Biochemist: This site on the bacterial tRNA threonylcarbamoyladenosine biosynthesis protein TsaE mixes greasy side chains with charged ones. How does a nanobody cover the former while satisfying the latter?

The target sequence: MTYETCIEIPFLSRCHQSTEGIGILVGSCLLETLAQGNRGSLVVGLIGPLGAGKTVLTCALSVALGVDRASIASPTFVLERNYLGKEPVRHFDLYRIEDPRQLVEMGFEEELDKRGVTVIEWAERSGRFLEMYERIEVHFEVLGEEVRRIVLRDFYQPSIIARCFGVETGVSSH

The starting nanobody: DVQLQESGGGLVQAGGSLRLSCAASGSTGRIYEMGWWRQAPGKEREFVARIIQEQLTKLADSVKGRFTISIDSAENTLALQMNRLKPEDTAVYYCFAKGYGEYWGQGTQVTVSS

A model of the two together, with the target as the first chain:
Amino acid sequence: MTYETCIEIPFLSRCHQSTEGIGILVGSCLLETLAQGNRGSLVVGLIGPLGAGKTVLTCALSVALGVDRASIASPTFVLERNYLGKEPVRHFDLYRIEDPRQLVEMGFEEELDKRGVTVIEWAERSGRFLEMYERIEVHFEVLGEEVRRIVLRDFYQPSIIARCFGVETGVSSH
Amino acid sequence: DVQLQESGGGLVQAGGSLRLSCAASGSTGRIYEMGWWRQAPGKEREFVARIIQEQLTKLADSVKGRFTISIDSAENTLALQMNRLKPEDTAVYYCFAKGYGEYWGQGTQVTVSS
Repeated sequence: MTYETCIEIPFLSRCHQSTEGIGILVGSCLLETLAQGNRGSLVVGLIGPLGAGKTVLTCALSVALGVDRASIASPTFVLERNYLGKEPVRHFDLYRIEDPRQLVEMGFEEELDKRGVTVIEWAERSGRFLEMYERIEVHFEVLGEEVRRIVLRDFYQPSIIARCFGVETGVSSH
Repeated sequence: DVQLQESGGGLVQAGGSLRLSCAASGSTGRIYEMGWWRQAPGKEREFVARIIQEQLTKLADSVKGRFTISIDSAENTLALQMNRLKPEDTAVYYCFAKGYGEYWGQGTQVTVSS
């Protein structure tokens, strides 16, 4: 089964702090969702070009989940880093993944089933692997030196982000 | 650490208007949500309005069409424009903000006389 229908929420971010704010927002929604007990494993994929703000957003999201900021470091050269906030946080960076089949070899499926939050930078490098999972995708488009368009796409049923925000969007929330 | 200070409350006749302001200071760059709650005597605090990332607004049904929420990010100032005020709008109005934590102002009294 693939999860292809989503609810989209676009943001315009004009600075680093605004991108960080979106990360805090998403992290707070995930924490609330885990606390409700209906779901034990949540997945967030970040998609966008180099320098778009994926790591900034990941750090903010992790801190909102209770991870100590001082312990956070980029996993770009080591593929994966694990943190403990109020729930486990697994941070992957797929920049160096050339063949999505490597994800199976590294046991990625088992990681996505573990309790906590899995955050995946360069999620587009997974090919179609993540389409088999309910997930939140965060899409970054660079519009200027500090200006980004950041679109949240929520493939959870029911939508986590729409419920958490209580917002009216251009897409029906259900 | 974030500090919130409300202003603009007061006494107004029914049908009148007031504009509340909330000045935010401290580490405000990481605030993703700001808004207003109110508390009438003997009642629990109730939601009035909020704005997320200066872009997504929500107002309580009881104030839709009468109240408008806005933010001036250059001044770190949240505003609530309250039009066609009713005696039922009488309450202490609290500014709130959310970021890594939740922050509340001290409140400002709004009294609407009939």

Structural biologist: It initially uses CDR1 and CDR3 against the target's helices, and CDR2 mainly around the target's F11 and F165. Numbering is sequential along each chain, not an antibody scheme. All structures and outcomes here are model predictions, and experiments could disagree.

Biochemist: Each trial modifies the best design so far. How would R30S, in CDR1, change engagement with the target?

Structural biologist: It is predicted to strengthen engagement, and is carried forward. Arginine forms a salt bridge with the target's E20. Serine hydrogen-bonds there instead, and the binder's Y100 gains packing against E20. The shorter side chain may let the loops settle closer.

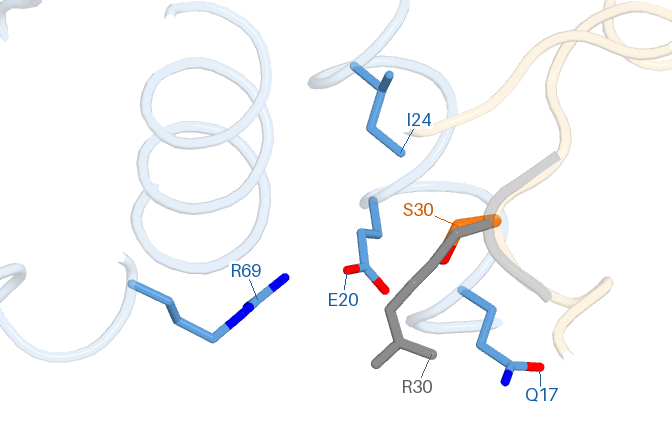
R30S near target Q17, E20, I24 and R69, with the old side chain gray, the new one orange and target residues blue. In every panel, a dashed line is a polar contact in that particular model; the description keeps to bonds found in a majority of the models.

Biochemist: Is Y32R/Y100D, in CDR1 and CDR3, likely to strengthen binding?

Structural biologist: No, it probably weakens it greatly. Y32 lies against the target's G21, I24 and L25, while Y100 hydrogen-bonds to its E20 and R69 and covers I24 and V63. The variant has no reliable placement. Charges plausibly suit these greasy surfaces poorly, but the two effects cannot be separated.

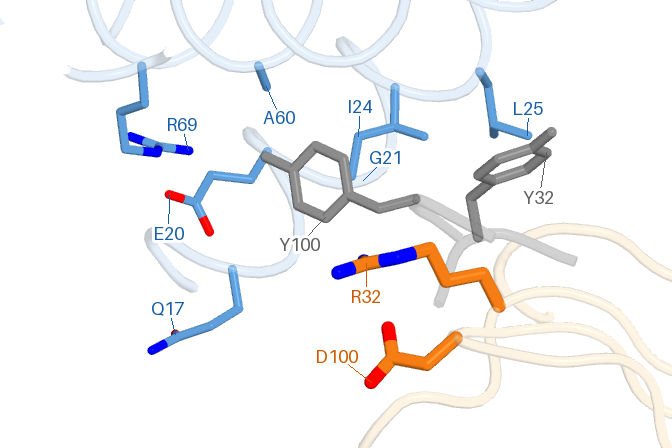
Y32R/Y100D with target residues including E20, I24, L25 and R69.

Biochemist: Can I52L, in CDR2, be regarded as beneficial?

Structural biologist: No, it is predicted to be inconsequential, so isoleucine stays. Isoleucine grazes the target's F11 and L25, whereas leucine rests on F165, apparently an even exchange of hydrophobic contact.

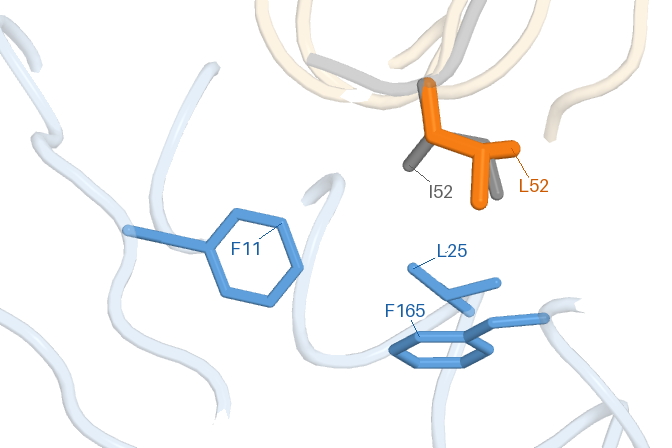
I52L with target F11, L25 and F165.

Biochemist: Is binding preserved, improved or reduced following L56E, in CDR2?

Structural biologist: Greatly reduced, the predictions say. Leucine sits against the target's F11 and F165; with glutamate, the docking becomes uncertain. Burying a carboxylate beside aromatic rings probably costs hydration without supplying a charged partner.

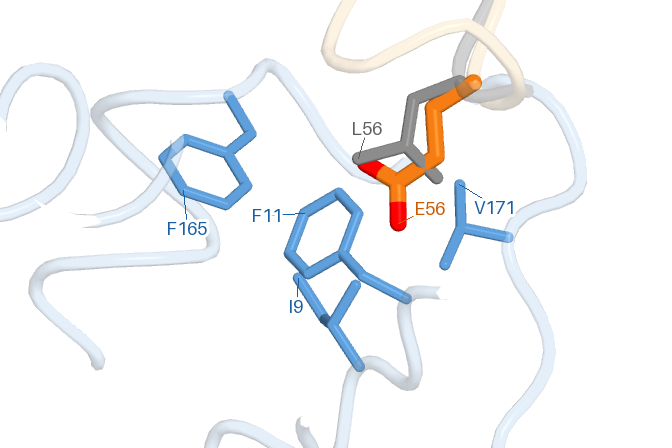
L56E laid onto the earlier design's pose, near target I9, F11, F165 and V171.

Biochemist: How would Y100F change engagement?

Structural biologist: It is expected to weaken engagement. Phenylalanine still covers the target's I24 and V63 and adds A64, but the hydrogen bonds to E20 and R69 disappear, as does the binder's S30 bond to E20. Tyrosine's hydroxyl seems valuable where greasy surface meets charge.

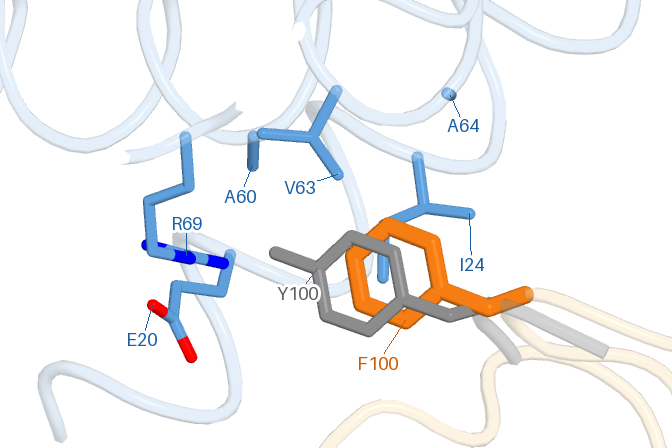
Y100F with target residues including E20, I24, V63 and R69.

Biochemist: Is Q53M, in CDR2, likely to strengthen binding?

Structural biologist: Yes, likely, and it is kept. Methionine retains glutamine's contacts with the target's F11 and I22 and also reaches S18. A flexible nonpolar chain probably suits this junction of strand and helix better than an amide. The gain comes despite the binder's S30 losing its hydrogen bond to E20.

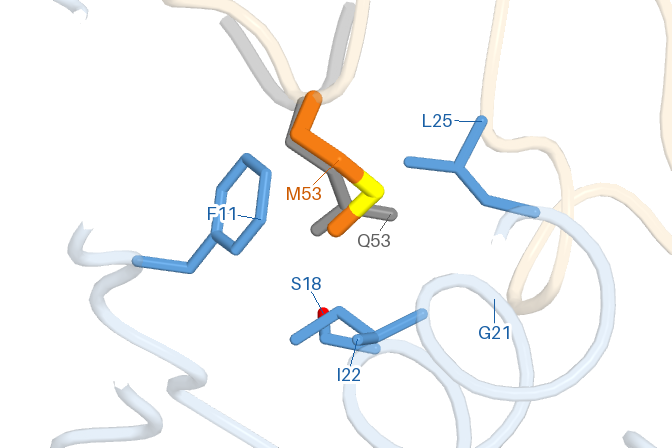
Q53M with target F11, S18, G21, I22 and L25.

Biochemist: Can G29T, in CDR1, be regarded as beneficial?

Structural biologist: No, it is predicted to be detrimental. Glycine only brushes the target's Q17 and S18. Threonine presses against Q17, and the binder's M53 gains the target's G21, so the contacts do not explain the decline. Perhaps the loop needs glycine's backbone freedom.

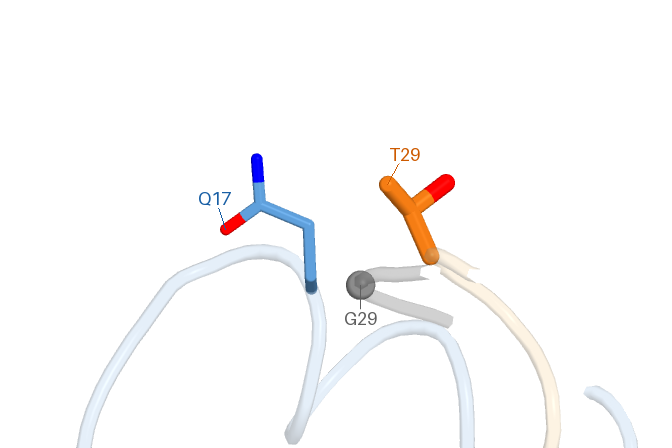
G29T beside target Q17.

Biochemist: Is binding preserved, improved or reduced following Y32L/Y100T?

Structural biologist: Sharply reduced, as modelled. Leucine keeps tyrosine's contacts with the target's G21, I24 and L25, but threonine holds none of Y100's. The binder shifts: its M53 trades the target's I22 for G21 and L25, and its Q55 loses a hydrogen bond to the target's P10 backbone. Losing Y100's reach is a plausible cause, though either substitution could contribute.

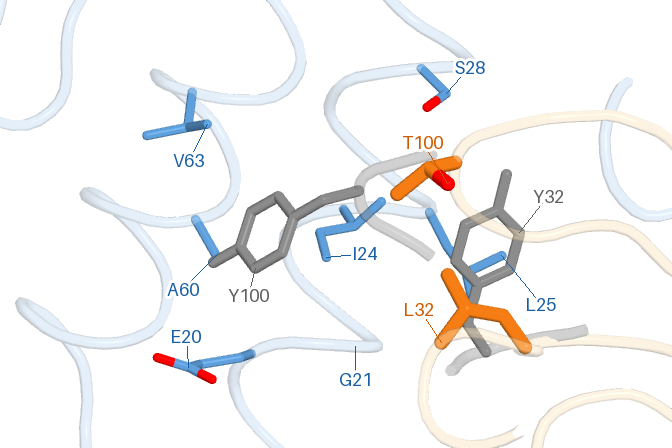
Y32L/Y100T with target residues including E20, G21, I24, L25 and V63.

Biochemist: How would L56I change engagement?

Structural biologist: It leaves predicted engagement essentially unchanged, and leucine stays. Both isomers contact the target's F11 and F165, suggesting that hydrophobic bulk matters more here than branching.

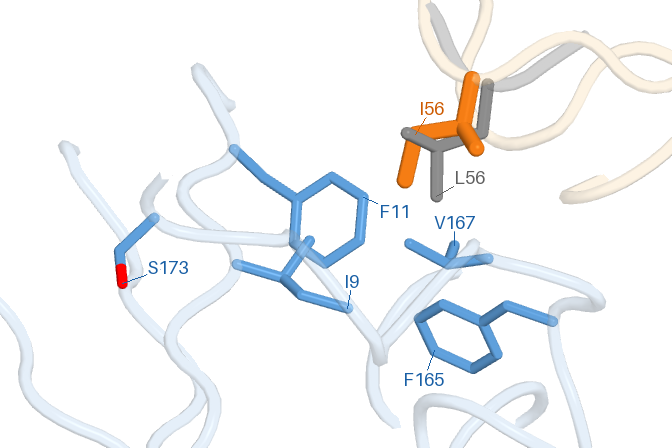
L56I with target residues including I9, F11 and F165.

Biochemist: Is M53L/Q55S, both in CDR2, likely to strengthen binding?

Structural biologist: No, it probably weakens it substantially. Leucine keeps the target's F11 and I22 but misses S18. Serine loses glutamine's hydrogen bond to the target's P10 backbone and scarcely reaches F11. The binder's Y100 also loses packing against E20. Both replacements may be too short, but neither is tested alone.

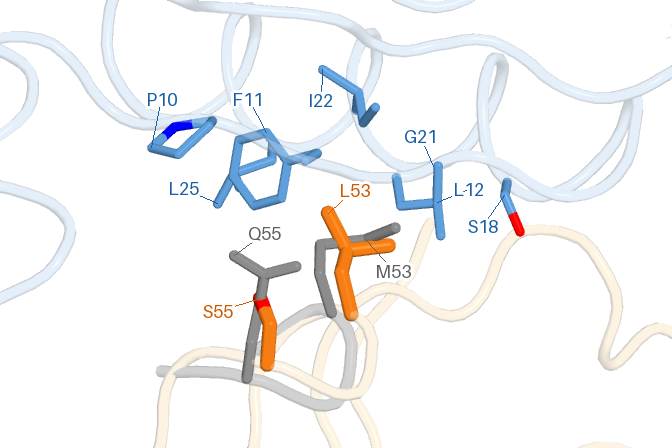
M53L/Q55S with target residues including P10, F11, S18 and I22.

Biochemist: Can G29D be regarded as beneficial?

Structural biologist: No, the computed effect is detrimental. Aspartate leans on the target's Q17, which glycine only skims, and the binder's S30 regains its hydrogen bond to E20. As with threonine, added contact brings no benefit.

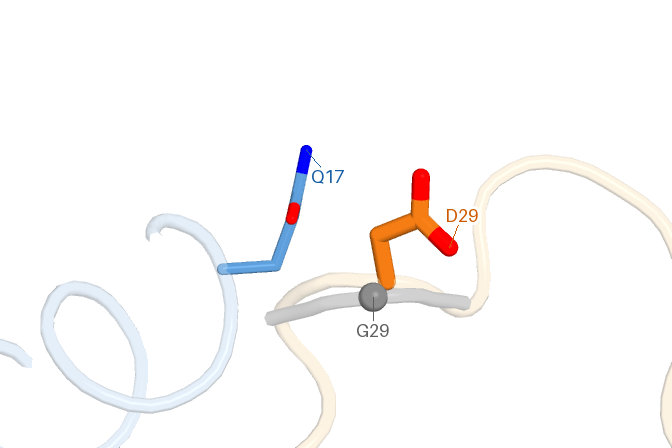
G29D beside target Q17.

Biochemist: Is binding preserved, improved or reduced following G29M?

Structural biologist: The prediction is reduced binding. Methionine also meets the target's Q17, and the binder's M53 gains G21. Polar, charged and nonpolar replacements all fare worse, which suggests that glycine's smallness or flexibility matters.

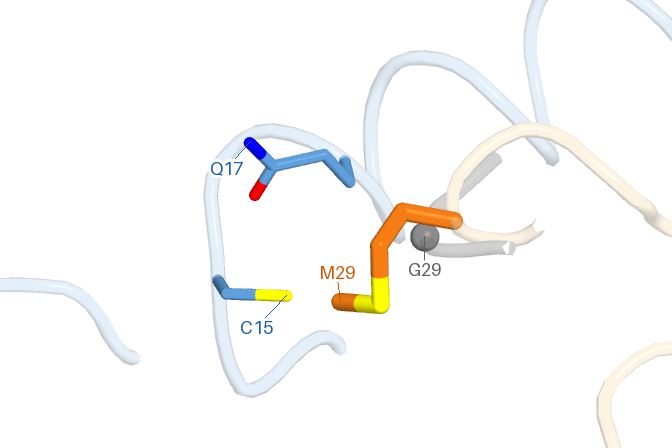
G29M with target C15 and Q17.

Biochemist: How would Y32M change engagement?

Structural biologist: It is expected to weaken engagement severely. Methionine keeps the target's G21 and L25 but exchanges I24 for S18, and the binder's L56 loses the target's F11. A broad, rigid ring may seat against this helix better than a flexible chain.

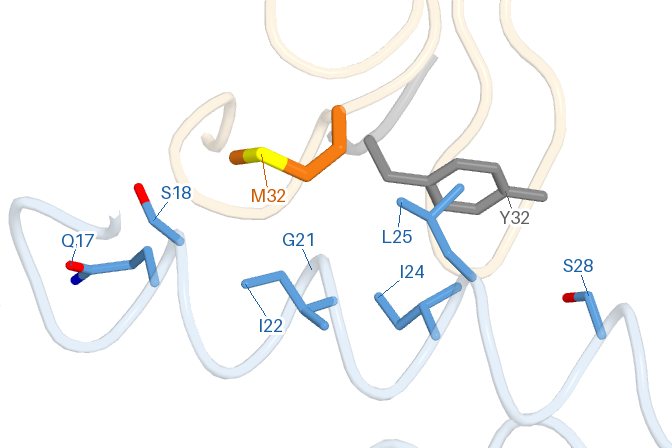
Y32M with target residues including S18, G21, I24 and L25.

Biochemist: Is I31L, in CDR1, likely to strengthen binding?

Structural biologist: Yes, likely, and it joins the best design so far. Neither residue makes lasting contact with the target, so the interface offers no explanation. An effect on loop shape is possible.

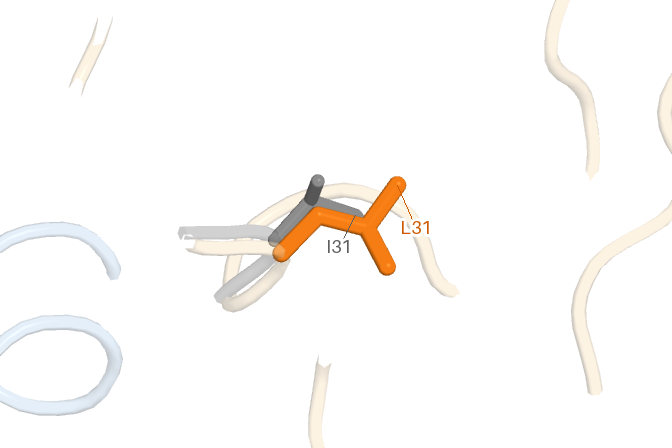
I31L, with no target residue close enough to be drawn.

Biochemist: On this new background, can L56I be regarded as beneficial?

Structural biologist: No, it is again predicted to be inconsequential, and is not kept. Isoleucine covers the target's F11 and F165 as leucine does.

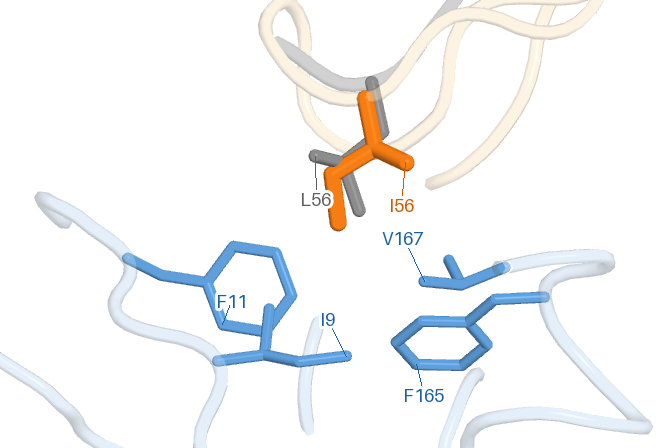
L56I with target I9, F11, F165 and V167.

Biochemist: Is binding preserved, improved or reduced following I52A?

Structural biologist: Greatly reduced, by prediction. Isoleucine now rests on the target's L25, while alanine touches F165 instead. The binder's Y32 and R50 also gain packing against F165, and Y32 hydrogen-bonds to the target's S28, but S30 loses E20. The interface may be rearranging around a gap that a larger side chain fills.

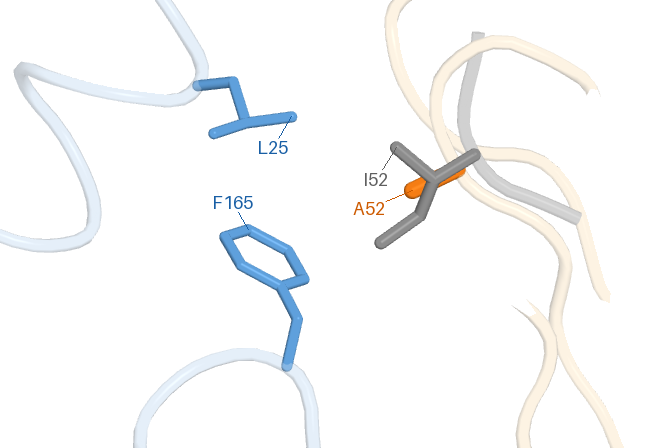
I52A with target L25 and F165.

Biochemist: How would I52L/G99K, in CDR2 and CDR3, change engagement?

Structural biologist: It is predicted to strengthen engagement, and both substitutions are kept. Leucine retains isoleucine's contact with the target's L25 and adds F165, while the binder's M53 gains G21. Lysine, like glycine, only grazes the target's I24. Bridging L25 and F165 could help, but I52L alone is neutral on an earlier background and G99K is never isolated, so neither can take the credit.

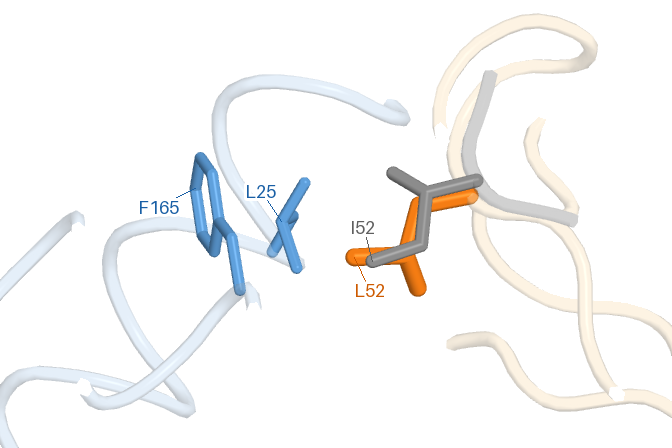
I52L with target L25 and F165.

Biochemist: Which design is best overall?

Structural biologist: The one carrying R30S/I31L/Q53M/I52L/G99K. It is predicted to bind far better than the start, with a confidently modelled interface.

Its sequence: DVQLQESGGGLVQAGGSLRLSCAASGSTGSLYEMGWWRQAPGKEREFVARILMEQLTKLADSVKGRFTISIDSAENTLALQMNRLKPEDTAVYYCFAKKYGEYWGQGTQVTVSS

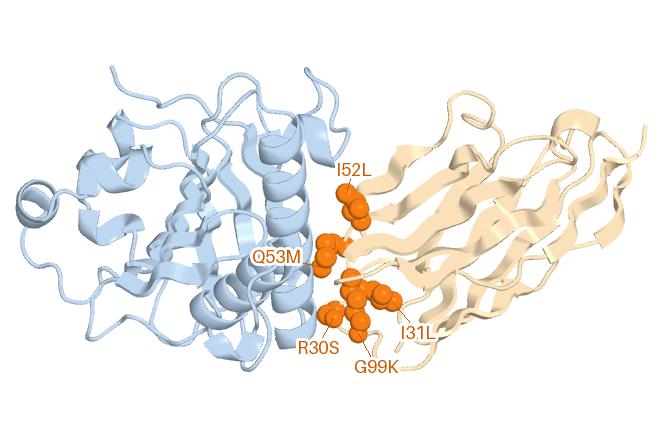
The final complex, with the target pale blue, the binder pale orange and side chains that differ from the start as orange spheres.

Biochemist: What does this target want from a binder?

Structural biologist: The predictions favor tyrosines on the helices: the binder's Y32 across the target's G21, I24 and L25, and Y100 covering I24, V63 and A64 while hydrogen-bonding to E20 and R69. In CDR2 they favor substantial nonpolar side chains: leucine or isoleucine at 52 near the target's L25 and F165, either one at 56 against F11 and F165, and methionine at 53 reaching from F11 to S18 and I22. The binder's R50 and Q55 add hydrogen bonds to the target's backbone at F165 and P10, though neither is tested alone.

In CDR1 they favor glycine at 29, serine over arginine at 30 and leucine at 31. They argue against putting charge on the greasy patches, shrinking position 52 to alanine, removing Y32's ring or Y100's hydroxyl, and adding a side chain at 29 merely to gain contact.